Biochemist: The target is [ribosomal protein bS18]-alanine N-acetyltransferase from Neisseriaceae: MKTNRLAQPNDLADLQRIDTQSNPSAWTAAHFEAACTSPHDTVLVLQQQQHIVAFIVWQTVCDEMELHLIATDTAYRQQGCASALIEHMLHVAHQQNIARIFLEVRQSNHAAQQLYAKHGFVHIATRKNYYSNGENAWIMERLC

The starting antibody Fv, numbered sequentially along each chain, is: VH: EVKLQESGGGLVQPGGSLKLSCATSGFTFSNYGMYWVRQTPEKRLEWVAYINKDGSDTYYPDTVKGRFTISRDNAKNTLYLQMSRLKSEDTAMYYCARRGFFGALAYWGQGTTVTVSS VL: DIVLTQSPSSLSASLGDTITITCHASQNILKSLSWYQQKPGNIPKLLIYKAKTLETGVPSRFSGSGSGTGFTLTISSLQPEDIATYYCQQALSYQVTFGGGTKLEIK

Where do they meet?

Structural biologist: At target strands carrying E64, E66, R100 and F102, and loops carrying H40, C62 and D63. All structures and binding changes here come from computer prediction rather than laboratory measurement.

Biochemist: The first candidate swaps VH R to K at position 99 and VL L to E at position 54. Is it a stronger or weaker binder than the start?

Structural biologist: Neither; it is predicted to bind equivalently, so the start remains the incumbent. In CDR-H3, lysine preserves arginine's salt bridges to target D63 and E64 and its packing against C62, though not against E64. Retaining the charge may suffice. VL position 54 grazes target R127 either way.

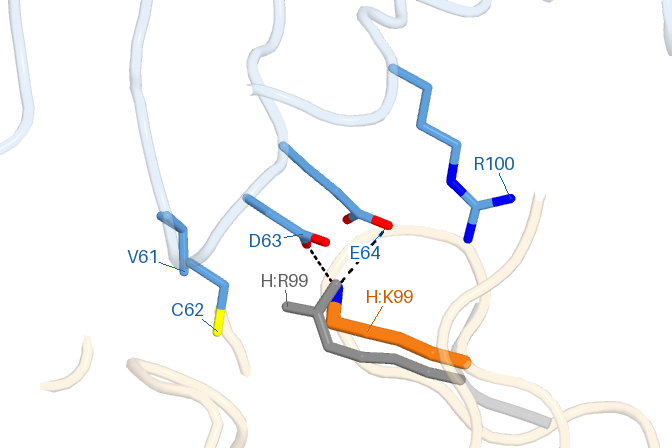
VH R to K at position 99 near target C62, D63 and E64, with the old side chain gray, the new orange and the target blue. Throughout, dashed lines are the polar contacts of just the one model drawn; the text counts only contacts that most of the models share.

Biochemist: Does binding survive VH F to G at position 101 and VL L to T at position 30 intact?

Structural biologist: No, it is predicted to weaken. VH F101 rests against target F102 and I124, and VL L30 against target H40. Both swaps remove nonpolar surface, a plausible cost, but the candidate cannot be placed reliably, so its contacts are unknown.

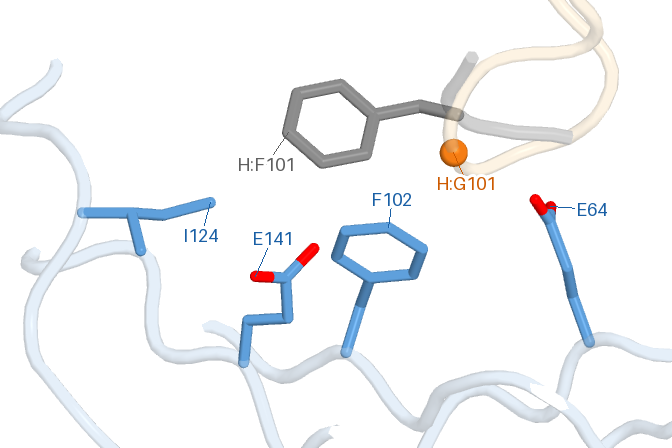
VH F to G at position 101, with target F102 and I124.

Biochemist: Is VH R to D at position 99, with VL L to M at position 92, worse than the incumbent?

Structural biologist: Yes, its predicted binding is far worse. Aspartate puts negative charge where arginine pairs with target D63 and E64, suggesting repulsion, though no dependable pose emerges. VL L92 only brushes target H40, V61 and C62 beforehand.

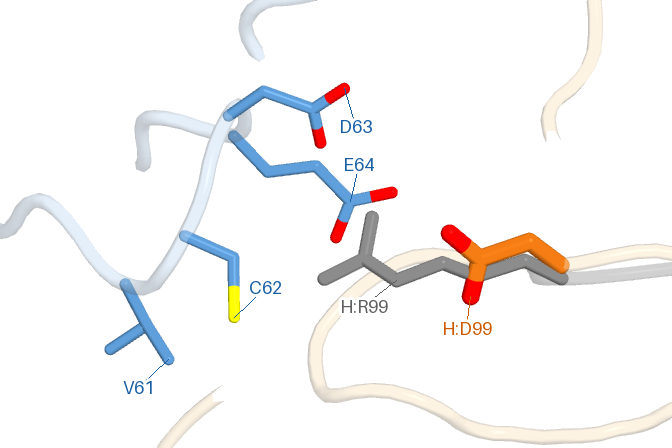
VH R to D at position 99, overlaid on the earlier pose beside target D63 and E64.

Biochemist: And VH A in that spot: is R to A at position 99, again with VL L to M at position 92, an improvement or a regression?

Structural biologist: A large predicted regression, again without a trustworthy pose. Alanine is neutral, so losing the salt bridges explains both results better than repulsion alone. The shared methionine could also contribute.

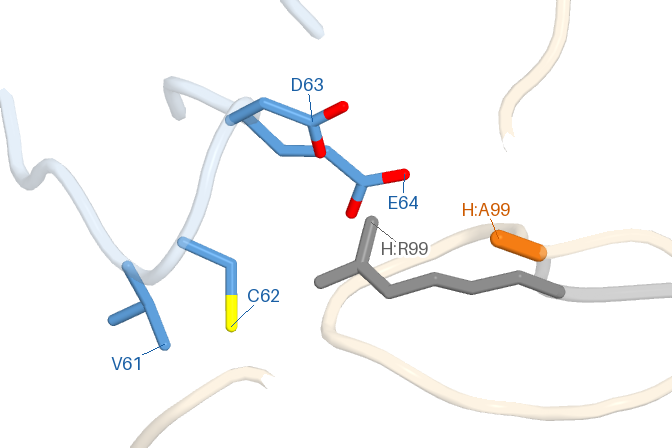
VH R to A at position 99, with target C62, D63 and E64.

Biochemist: Which way does affinity move with VH N to W at position 31 and VL T to W at position 56?

Structural biologist: Computed affinity stays about level. VH W31 packs against target L143, which asparagine only skims, while VL position 56 still grazes target R127. Meanwhile VH R99 loses its salt bridges and VH F101 leaves target I124. Gains and losses may cancel, and the incumbent stays.

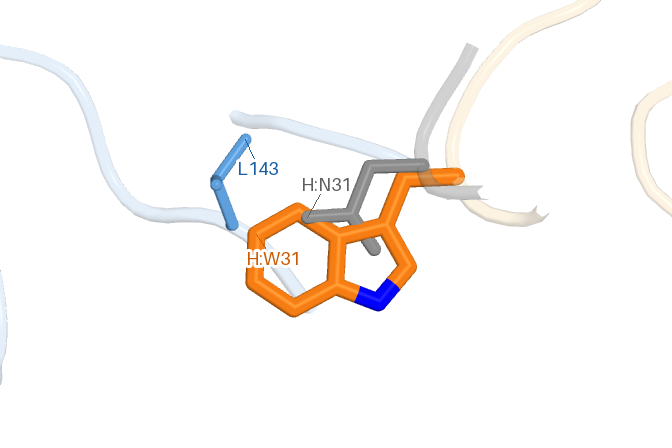
VH N to W at position 31, with target L143.

Biochemist: Does binding hold up under VH F to N at position 102 and VL K to H at position 50?

Structural biologist: No, modelled binding weakens. VH F102 lies against target E66 and F102, its backbone hydrogen-bonding to E64, while VL K50 forms salt bridges with target E66 and E104. The new arrangement is uncertain, but asparagine lacks the ring and histidine is mostly uncharged, so either could hurt.

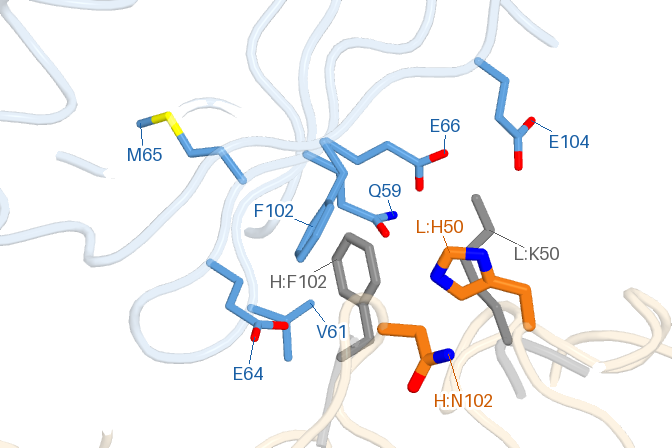
VH F to N at position 102 and VL K to H at position 50, overlaid on the earlier pose near target E64, E66, F102 and E104.

Biochemist: Take VH F to Y at position 101 with VH A to L at position 106. Stronger or weaker?

Structural biologist: A stronger predicted binder, and the new incumbent. Tyrosine keeps the packing against target F102 and I124, extends it to R100 and E141, and hydrogen-bonds to E141. Its hydroxyl suits that carboxylate and probably explains the gain. VH position 106 makes no lasting target contact either way, though an indirect contribution remains possible.

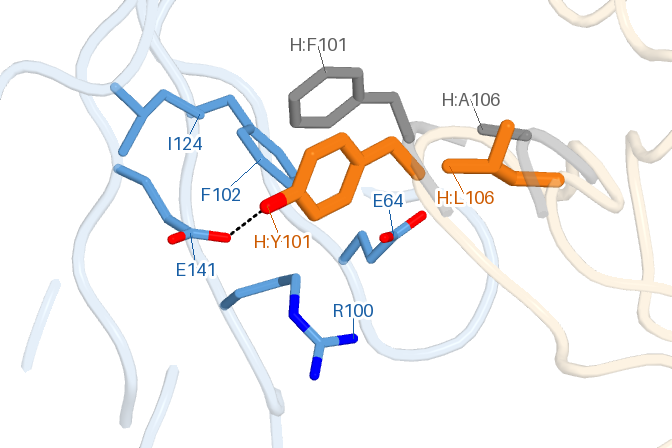
VH F to Y at position 101 and A to L at position 106, with target R100, F102, I124 and E141.

Biochemist: Is VH Y to W at position 101, with VL L to I at position 30, worse than this incumbent?

Structural biologist: Yes, it is expected to bind worse. Tryptophan keeps target F102 and I124 and reaches A125, R127 and I139, but gives up R100 and the E141 hydrogen bond. VL I30 retains target H40 but loses Q59, and VH F102 parts from target F102. Extra bulk apparently cannot replace the specific fit.

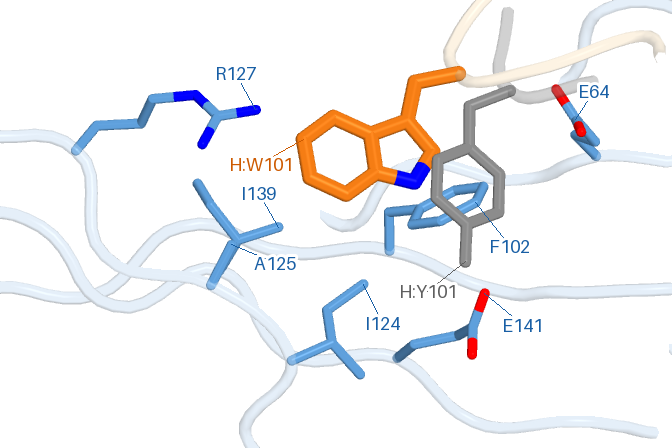
VH Y to W at position 101, with target F102, I124, R127, I139 and E141.

Biochemist: Is VH G to P at position 100, with VL Y to E at position 94, an improvement or a regression?

Structural biologist: A large regression in predicted binding. In CDR-L3, glutamate still meets target C62 but loses tyrosine's hydrogen bond to the D63 backbone, and its charge probably suits this acidic loop poorly. Proline, like glycine, just brushes target E64, but might strain CDR-H3; VH Y101 loses target I124.

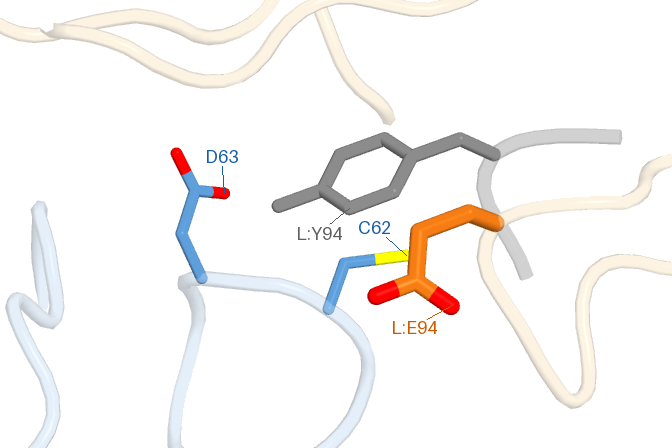
VL Y to E at position 94, with target C62 and D63.

Biochemist: Where does affinity go with VL K to E at position 52 and VL Y to D at position 94?

Structural biologist: Sharply downward, by prediction. Aspartate likewise keeps target C62 and loses the D63 backbone bond, while VL position 52 has no steady contact before or after. The pose shifts, bringing VH R98 near the similarly charged target R100. An acid at VL position 94 looks unfavorable, although neither acid appears alone.

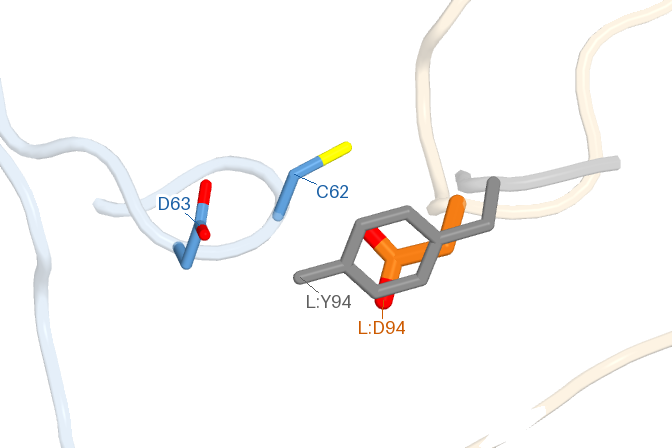
VL Y to D at position 94, with target C62 and D63.

Biochemist: Do VL Y to P at position 49 and VL A to S at position 91 give a stronger or weaker binder?

Structural biologist: A weaker one, as modelled. Proline cannot reproduce the framework tyrosine's hydrogen bond to target R127, and VL position 91 still only skims target V61. The antibody shifts: the VL L54 backbone now bonds to target R127, but VL Y94 loses its bond to target D63, which may matter more.

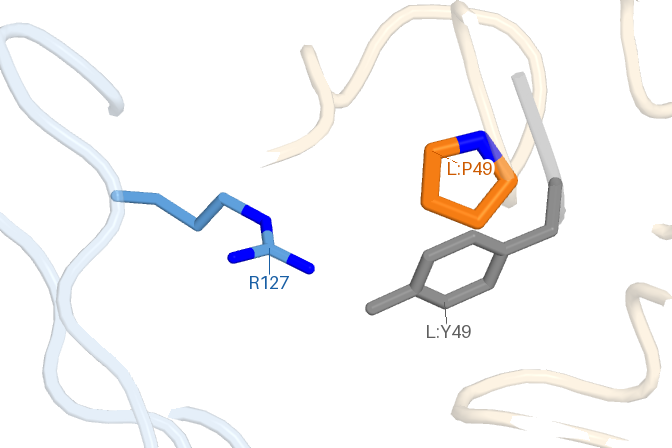
VL Y to P at position 49, with target R127.

Biochemist: Does binding survive VH Y to F at position 32 and VL Y to K at position 49?

Structural biologist: Yes, and it is predicted to improve, so both swaps join the incumbent. VH position 32 loses its light touch on target R100, and VL position 49 its bond to target R127. Elsewhere, packing against target I124 and E66 and the salt bridge to E104 disappear. These contacts do not explain the gain.

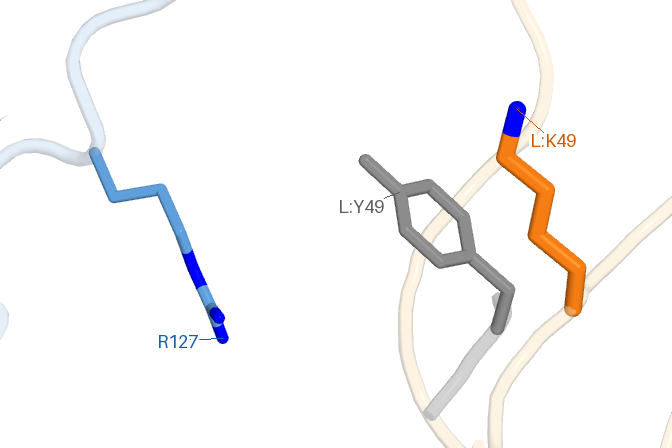
VL Y to K at position 49, with target R127.

Biochemist: Is the candidate with VH F to Y at position 32 and VL T to S at position 53 worse at binding?

Structural biologist: Yes, it is predicted to be worse. Both positions gain contacts: tyrosine packs against target R100, and serine hydrogen-bonds to target R127. But the pose moves, costing VH R99 its bridge to target D63, and VH Y101 its hold on target R100 and its E141 bond. That seems a poor trade.

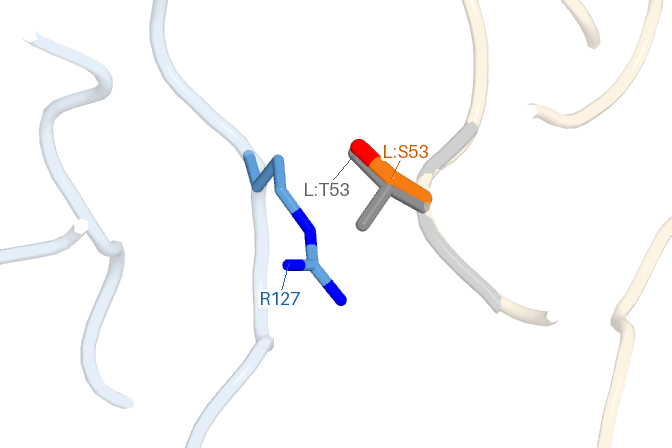
VL T to S at position 53 beside target R127, with the old binder overlaid on the new pose.

Biochemist: What about VH F to Y at position 32 with VH G to P at position 33: improvement or regression?

Structural biologist: A large predicted regression. These CDR-H1 positions previously lack steady contacts; now tyrosine meets target R100 and proline grazes D63 and R100. In the shifted pose, VH Y101 again loses its R100 packing and E141 bond, and VH F102 leaves target F102. VH Y32 may compete for R100, but it coexists with those Y101 contacts in an earlier incumbent, so context probably matters.

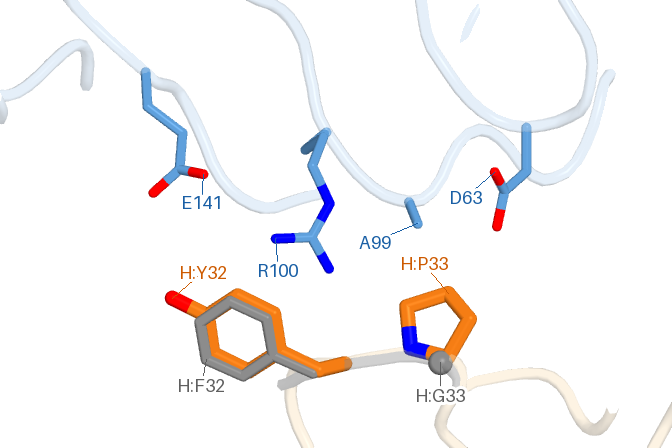
VH F to Y at position 32 and G to P at position 33 near target D63, R100 and E141, with the old binder overlaid on the new pose.

Biochemist: Which design is best overall?

Structural biologist: The one combining VH Y to F at position 32, F to Y at position 101 and A to L at position 106 with VL Y to K at position 49. It is predicted to bind far better than the start, with moderate confidence in its interface: VH: EVKLQESGGGLVQPGGSLKLSCATSGFTFSNFGMYWVRQTPEKRLEWVAYINKDGSDTYYPDTVKGRFTISRDNAKNTLYLQMSRLKSEDTAMYYCARRGYFGALLYWGQGTTVTVSS VL: DIVLTQSPSSLSASLGDTITITCHASQNILKSLSWYQQKPGNIPKLLIKKAKTLETGVPSRFSGSGSGTGFTLTISSLQPEDIATYYCQQALSYQVTFGGGTKLEIK

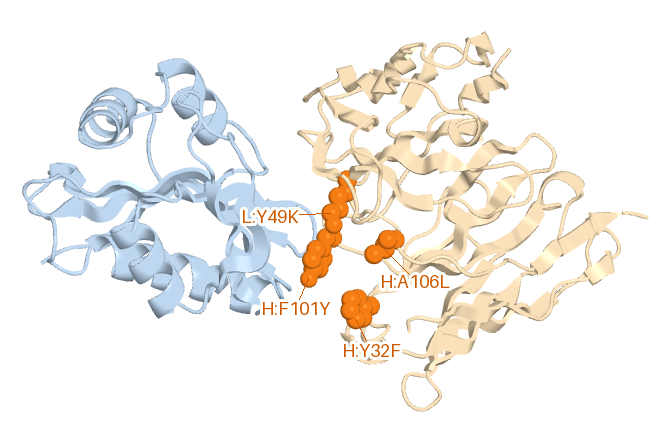
The final complex, with the target pale blue, the binder pale orange and side chains differing from the start as orange spheres.

Biochemist: So what does this target want from a binder?

Structural biologist: The predictions favor positive charges facing its acids: VH R99, or perhaps lysine, at target D63, and VL K50 at target E66. They favor aromatic rings at VH positions 101 and 102 against target F102, with VH Y101 also bonding to target E141. VL Y94 holds the target's C62 and D63 loop, while VL L30 and L92 cover target H40.

They disfavor acids at VH position 99 or VL position 94, stripping away the central rings, tryptophan at VH position 101, and peripheral contacts gained at the center's expense. Every proline-bearing swap also accompanies a decline. Because the swaps come in pairs, each single-residue preference remains an inference.